Designing a minibinder against Entomospira FliJ

The target is the flagellar FliJ protein from Entomospira.

Target sequence: MKQFQFSLEQFLKYRTDMTNSSKSALAGKIGAIQLLEQEIEEGKKRAKQNFLSSRELFNIQDLRQSELYSEFQLEKCDKAKEQIRRLENEKREIQRLYQERLKSQLVLEHLKEKTYQKYLKRERYVTQIRLDDMINSLVHADNDDEAKEVGDQDARIW

Starting binder sequence: DDDDDDDDDDDDDAIRRAQLWILFYLRLARNFVILLLDDVKKKKDGGDTEEEEEELEEILEALDEAIEAVEKLLAQ

The two are predicted to dock like this:
Amino acid sequence: MKQFQFSLEQFLKYRTDMTNSSKSALAGKIGAIQLLEQEIEEGKKRAKQNFLSSRELFNIQDLRQSELYSEFQLEKCDKAKEQIRRLENEKREIQRLYQERLKSQLVLEHLKEKTYQKYLKRERYVTQIRLDDMINSLVHADNDDEAKEVGDQDARIW
Amino acid sequence: DDDDDDDDDDDDDAIRRAQLWILFYLRLARNFVILLLDDVKKKKDGGDTEEEEEELEEILEALDEAIEAVEKLLAQ
Repeated sequence: MKQFQFSLEQFLKYRTDMTNSSKSALAGKIGAIQLLEQEIEEGKKRAKQNFLSSRELFNIQDLRQSELYSEFQLEKCDKAKEQIRRLENEKREIQRLYQERLKSQLVLEHLKEKTYQKYLKRERYVTQIRLDDMINSLVHADNDDEAKEVGDQDARIW
Repeated sequence: DDDDDDDDDDDDDAIRRAQLWILFYLRLARNFVILLLDDVKKKKDGGDTEEEEEELEEILEALDEAIEAVEKLLAQ
């Protein structure tokens, strides 16, 4: 008896939770950047289509409206690119934090594994001692008048 | 005599309208060149795209100069 218990288990849980929090925040930044990239591609598609349609215009007011629309789409894309640059900076900082927290978590996981292996060695050793003691008790009970002692314990160390 | 004065006014109006048409079309073309530059930069990684990018940037600069010149003419 016998159950393995890791003395730093609550610390490991805390570090795992912090790592997972950073991982979720990183995924959020990646998703936000992807949405903005999609908005930029859609805006560029609308601006290209507007240019292609403008080649058939013969009215100067319609041409002016087409030019203003094109500038509006480009301005929206520039603003989205600026947001992406800000999010990329934030993503890099969260990625650094995530890697740091993951390293800290892995240190404790490695320590837990080492401690578990020491526990398994101790359990095998204790079990072997109990078996040797039981066998020795049975031998002594069968040899009541045996005055000679088994002084060499080498076989029992096995 | 008075017809000559009317003809001069009509010529000025037609010139100003042509300058506005040129300005708006130059601005549209400039915006399209910007879209082409974005496409080339996105596909980059090849040396061939680097030459195309340089050519498009030269075209963009020329368009900006032409737009500035037309804007000066219209401001007169």

Nothing here has been tested in an assay: the structures and all effects on binding are a model's predictions.

1. Q: Does the binder substitution R17Q enhance predicted affinity over the starting design? A: No, predicted affinity is comparable. Arginine and glutamine both only graze target I60 from the binder's first helix, so the charge here seems to matter little. The starting design remains the baseline, the best design so far, on which each new one is built.

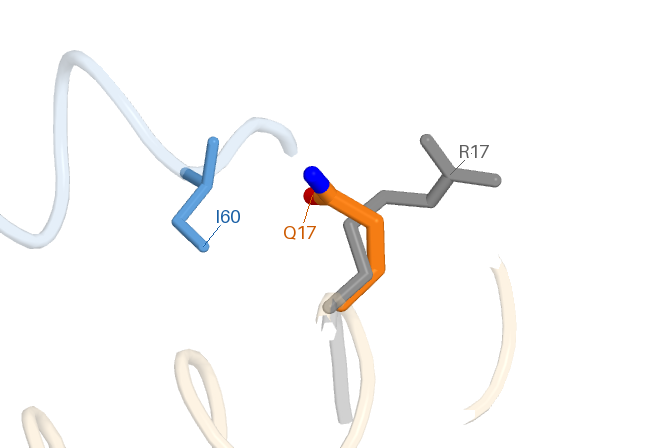
R17Q beside target I60, with the old side chain in gray, the new one in orange and the target in blue. In every panel, a dashed line is a polar contact in that particular model; the text goes by what most predictions agree on, which may be fewer bonds.

2. Q: If we introduce A14L+L35A+E57K, should we expect the binder to improve? A: No, expect no meaningful change. Binder positions 14 and 57 make no lasting target contact. L35 lies against target K44, A47, K48 and L74, while the shorter alanine reaches only the two lysines. Binder Y25 and A29 gain contact with target F51, which may offset that loss, although binder D39 comes near the like-charged target E41. The baseline stays.

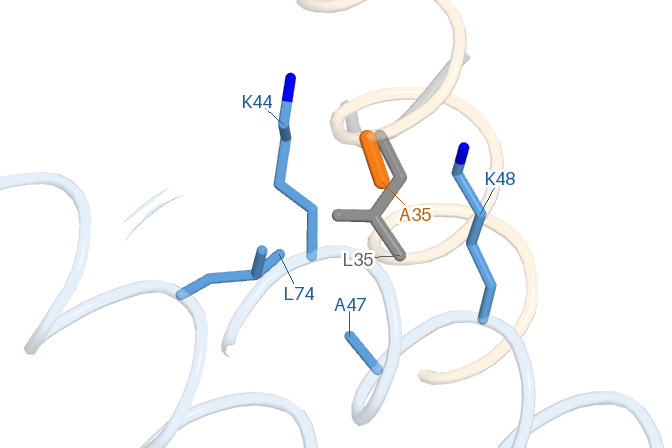
L35A with target K44, A47, K48 and L74.

3. Q: Can D7G+D8P+F24L be regarded as beneficial for predicted engagement of the target? A: Yes, it is predicted to be beneficial. Binder positions 7 and 8, where the first helix begins, have no steady contact with the target. Leucine at 24 keeps the phenylalanine's contacts with target I60, L63 and R64 and adds E67. The smaller hydrophobic side chain may fit better, but glycine and proline could also alter how the helix starts, so the credit cannot be assigned. All three substitutions enter the baseline.

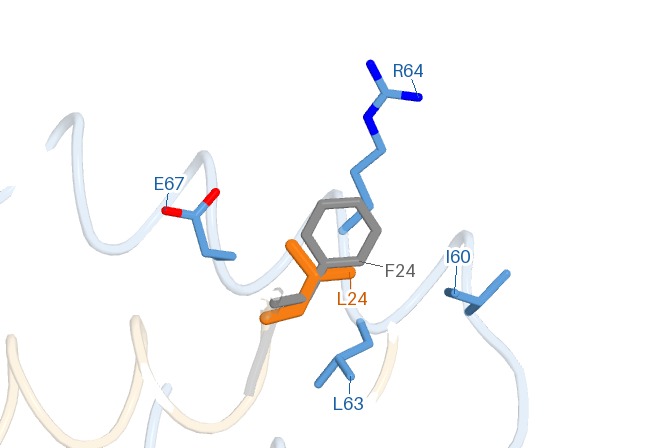
F24L with target I60, L63, R64 and E67.

4. Q: In the computational model, does A29E tighten or loosen the complex? A: It tightens the modelled complex. Alanine hardly reaches target F51, whereas glutamate rests against it, probably using the nonpolar stem of its longer side chain. Further along the helix, binder D38 gains a salt bridge to target K44. A29E is carried forward.

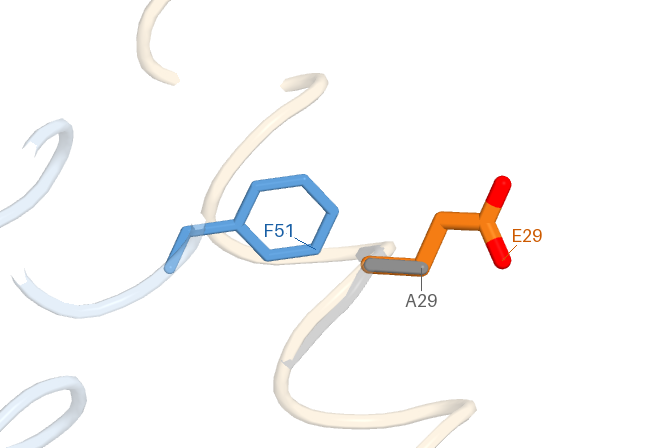
A29E beside target F51.

5. Q: Should L28Q+N31R be considered a predicted gain of binding? A: No, it is predicted to lose a great deal of binding. In the baseline, binder L28 sits against target F51, L63 and E67, while binder N31 hydrogen-bonds to target S70 and E71 and touches L74. The new design cannot be placed reliably, so its contacts are unknown. A polar amide in a largely hydrophobic patch, or a bulky arginine in place of a compact hydrogen-bonding group, could each be responsible. Neither is kept.

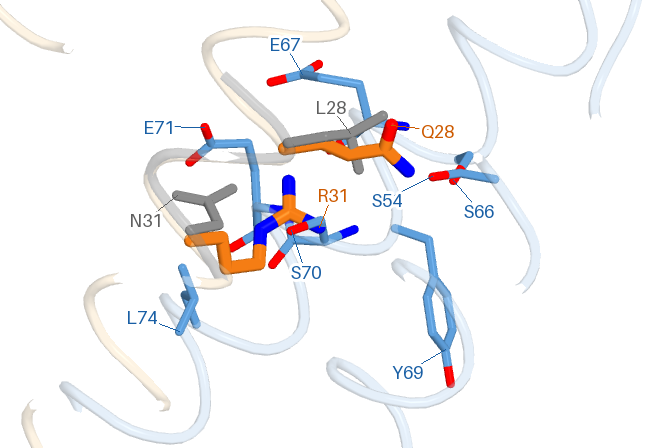
L28Q+N31R laid onto the baseline's pose, with target residues including S66, E67, S70, E71 and L74.

6. Q: Would the model prefer R17V+W21T+F32M over the baseline for engaging the target? A: No, neither is predicted to bind better. Binder W21 covers target F58, N59, I60 and L63, while threonine only brushes the last two. Methionine at 32 retains contact with target K48 and F51, valine at 17 still grazes target I60, and binder D38 gains packing against target K44. The large tryptophan seems less important than its contacts suggest. The baseline is unchanged.

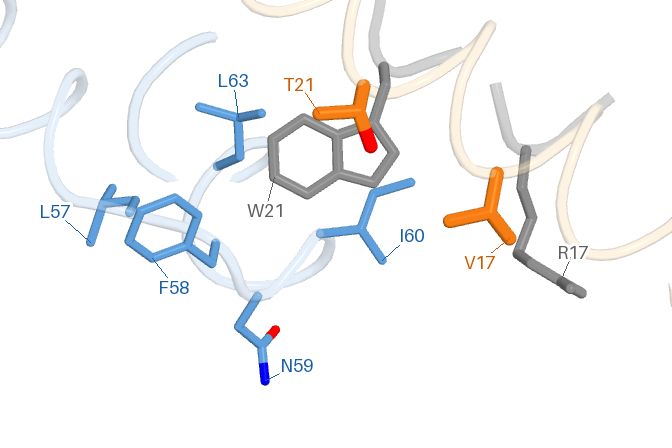
W21T and R17V with target L57, F58, N59, I60 and L63.

7. Q: Does R27N+D38E+K42R show enhanced predicted affinity over the baseline? A: No, predicted affinity is sharply diminished. Binder R27 lies against target E67, binder D38 forms salt bridges with target K44 and K81, and binder K42 pairs with target E41. The model finds no dependable pose for the new design. Charge is conserved at 38 and 42, so side-chain length and shape may matter there, or losing the long, positive R27 may be the cause. The substitutions are dropped.

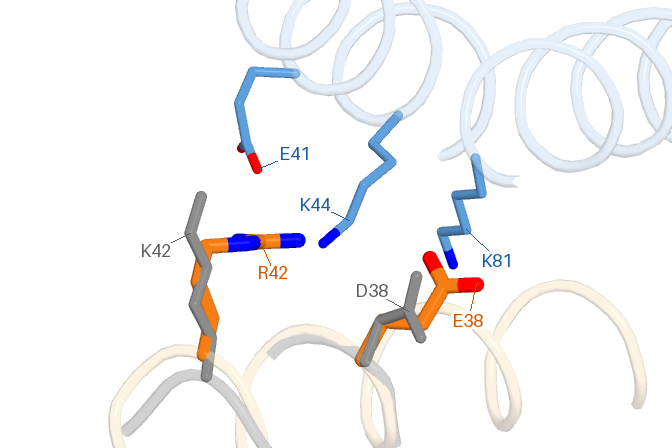
D38E and K42R laid onto the baseline's pose, with target E41, K44 and K81.

8. Q: If we introduce L20T+Y25K, should we expect the binder to improve? A: Yes, improvement is expected. Position 20 still touches target I60 and position 25 still touches target L63, while binder D38 adds packing against target K44. Threonine's methyl group and lysine's long stem can both meet a hydrophobic surface, but such similar contacts do not clearly explain the gain. Both substitutions join the baseline.

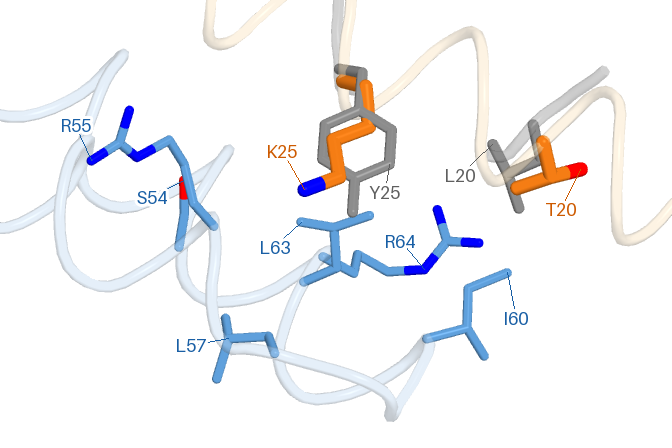
L20T+Y25K with target S54, R55, L57, I60, L63 and R64.

9. Q: Can D10G+W21I+L60I be regarded as beneficial in the model? A: No, it is predicted to be inconsequential. Binder positions 10 and 60 make no steady target contact. Isoleucine at 21 keeps target I60 and L63 but gives up F58. Nearby, binder R17 settles against target I60, binder K25 hydrogen-bonds to the backbone of target L57, and binder L28 trades target L63 for S66. These shifts may cancel out, and the baseline stands.

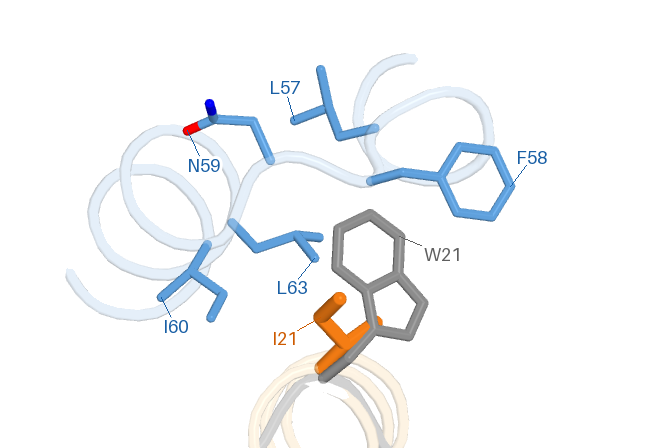
W21I with target L57, F58, N59, I60 and L63.

10. Q: Does R27K+K41Q tighten or loosen the computed complex? A: Neither; modelled binding is about the same. Lysine at 27 lies against target E67 as arginine does, suggesting that either long, positive side chain suits this acidic neighbour. Binder position 41 has no lasting target contact before or after. Neither substitution is adopted.

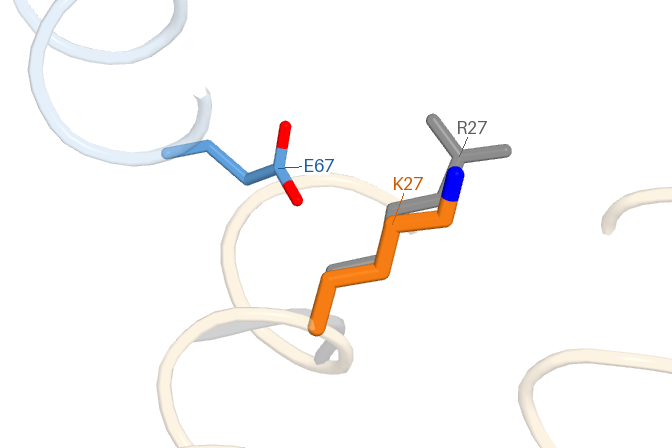
R27K beside target E67.

11. Q: Should R27Q+I34D+L35N be considered a gain-of-binding design in the model? A: No, the predicted loss of binding is large. Binder I34 and L35 both meet target L74, with L35 also spanning target K44, A47 and K48, and binder R27 meets target E67. No trustworthy pose emerges after the change. Aspartate and asparagine are probably poor partners for this surface of leucine, alanine and lysine stems, though the lost charge at 27 may contribute. The baseline is retained.

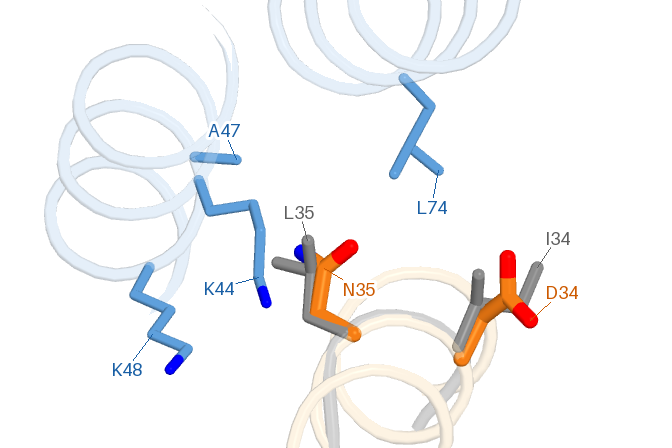
L35N and I34D laid onto the baseline's pose, with target K44, A47, K48 and L74.

12. Q: Would W21I alone be preferred over the baseline in the model? A: No, the two are predicted to bind about equally. As in design 9, position 21 loses target F58 but keeps I60 and L63, and the same shifts appear at binder R17, K25 and L28. W21I is therefore enough to produce those shifts, and an aromatic ring seems unnecessary here. The baseline keeps W21.

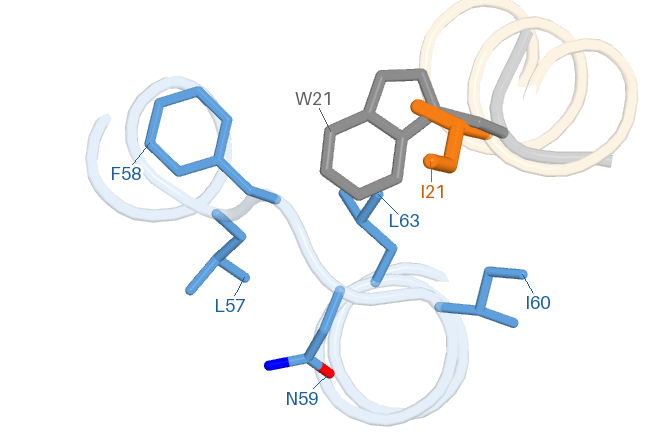
W21I beside the target stretch from L57 to I60, and L63.

13. Q: Does R27D+L28D show enhanced computed affinity over the baseline? A: No, computed affinity is greatly diminished. Both original residues touch target E67, and binder L28 also contacts target F51 and L63. The new design has no reliable placement. Plausibly, the two aspartates repel target E67 while leaving its hydrophobic neighbours uncovered. Both are discarded.

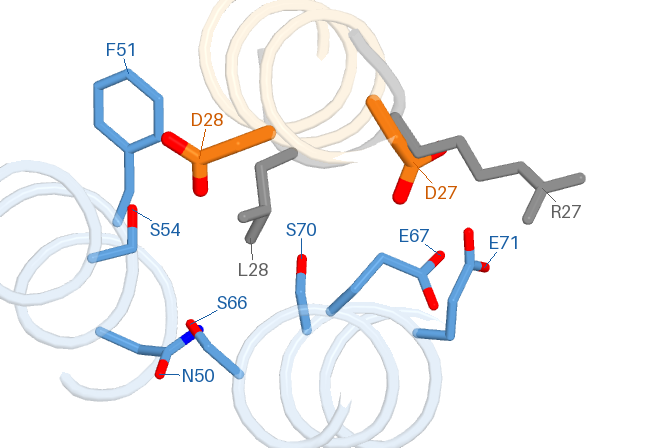
R27D+L28D laid onto the baseline's pose, with target residues including F51, S66, E67 and E71.

14. Q: If we introduce R27N+L28E+N31H, should we expect the binder to improve? A: No, expect a steep decline. The substitutions replace the binder residues that cover target F51, L63 and E67 and hydrogen-bond to target S70 and E71, and the model cannot settle on a pose. As in designs 5 and 13, a polar or charged residue at 28 is a likely problem, but its effect is not isolated. The baseline holds.

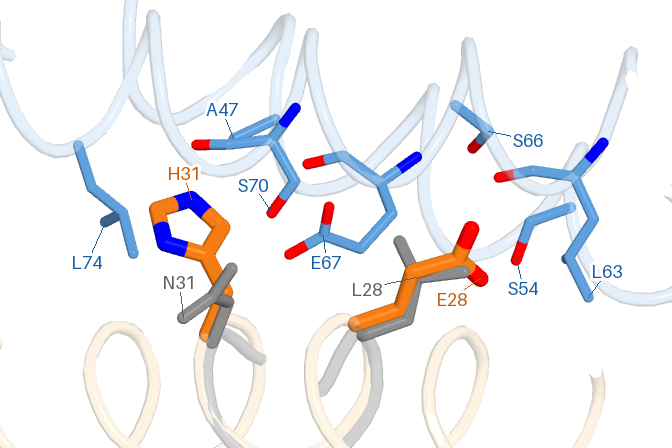
L28E and N31H laid onto the baseline's pose, with target residues including L63, E67, S70 and L74.

15. Q: Can I34G be regarded as beneficial for modelled engagement of the target? A: No, it is predicted to be severely detrimental. Binder I34 touches only target L74, yet without it the binder cannot be positioned with confidence. Glycine removes the hydrophobic side chain and also tends to destabilize helices. Loss of that side chain could help explain design 11 too. I34 stays.

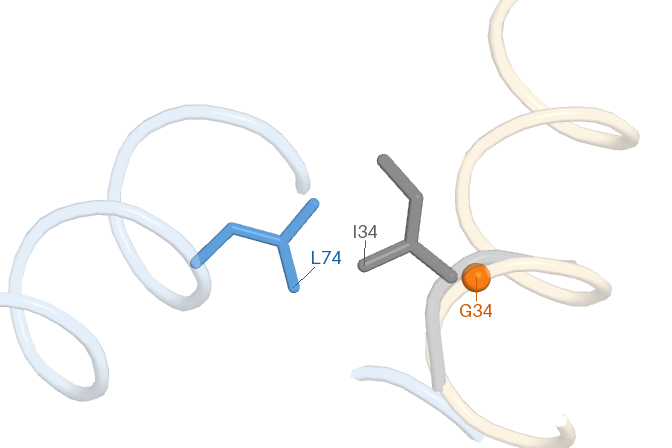
I34G laid onto the baseline's pose, beside target L74.

16. Q: In the model, does I34Q+L35R+D39E tighten or loosen the complex? A: It loosens the modelled complex considerably. The hydrophobic pair facing target L74 is replaced, along with the aspartate that forms salt bridges to target K44 and K48. With no credible new pose, the cause is uncertain. Losing I34 is again a suspect, and arginine at 35 would bring positive charge near those target lysines. Nothing is carried forward.

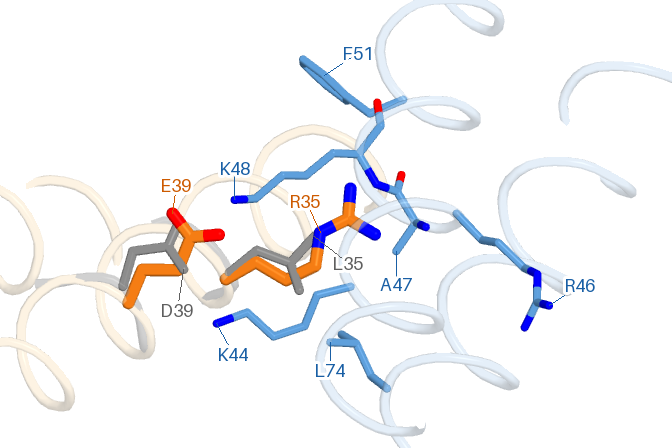
L35R and D39E laid onto the baseline's pose, with target residues including K44, A47, K48 and L74.

17. Q: Should L24I+L28Q+L35V count as a predicted gain of binding? A: No, predicted binding falls a long way. Isoleucine at 24 keeps the leucine's contacts and adds target I60. Glutamine at 28 hydrogen-bonds to target S54 and S66 but loses L63, and valine at 35 loses target A47 and L74. Binder N31 also loses its hydrogen bonds to target S70 and E71, and binder D39 approaches the like-charged target E41. Design 2 tolerates similar changes around 35, which points toward L28Q without proving it responsible. The baseline remains.

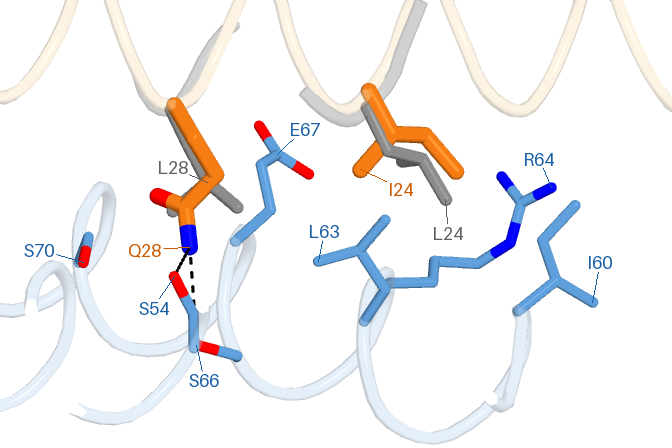
L28Q and L24I with target S54, I60, L63, R64, S66, E67 and S70.

18. Q: Would the model prefer L28N+D39Q+K42Y over the baseline? A: No, the baseline is predicted to bind far better. A short polar side chain replaces the leucine facing target F51 and L63. Also gone are the charges that pair binder D39 with target K44 and K48, and binder K42 with target E41. The model offers no convincing pose, and any of these losses could contribute. The substitutions are not kept.

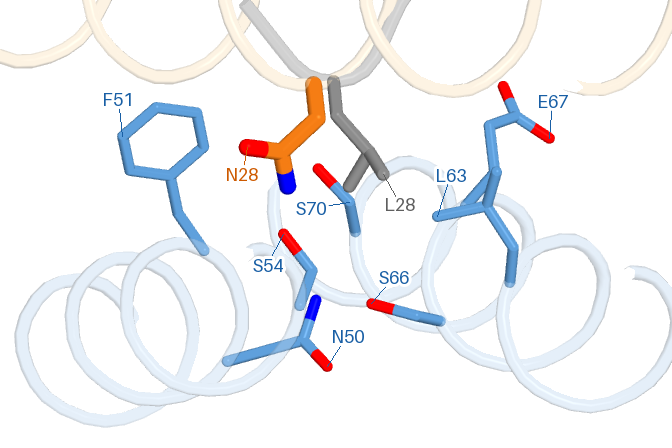
L28N laid onto the baseline's pose, with target residues including F51, S54, L63 and E67.

The best design overall is design 8, which carries D7G+D8P+L20T+F24L+Y25K+A29E. It is predicted to bind far better than the start, with moderate confidence in its modelled interface.

Final sequence: DDDDDDGPDDDDDAIRRAQTWILLKLRLERNFVILLLDDVKKKKDGGDTEEEEEELEEILEALDEAIEAVEKLLAQ

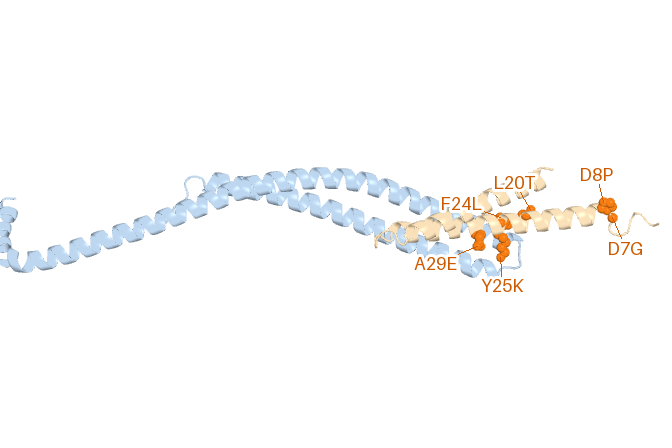
The whole final complex, with the target in pale blue, the binder in pale orange and side chains that differ from the start as orange spheres.

For this target, the predictions favor a binder helix with hydrophobic residues in the middle of its contact face and complementary charges toward one end. They favor leucine at binder position 28, against target F51 and L63, and isoleucine at 34, against target L74. Between them, binder N31 supplies hydrogen bonds to target S70 and E71. Binder D38 and D39 face target lysines, and binder K42 faces target E41. Of these positions, only 34 is tested alone.

The predictions also favor glutamate at binder position 29, reaching target F51, and either arginine or lysine at 27, beside target E67. Binder T20, L24 and K25 belong to favorable combinations, though their separate contributions are unknown. Positions 17, 21 and 32 tolerate the replacements tried, and 35 accepts alanine in one combination.

The substitutions to avoid, on these predictions, are polar or charged residues at binder positions 28 and 34, and glycine at 34. Polar residues at 35 and changes to N31 or the salt-bridging residues call for caution, since they appear only in combinations predicted to bind much worse.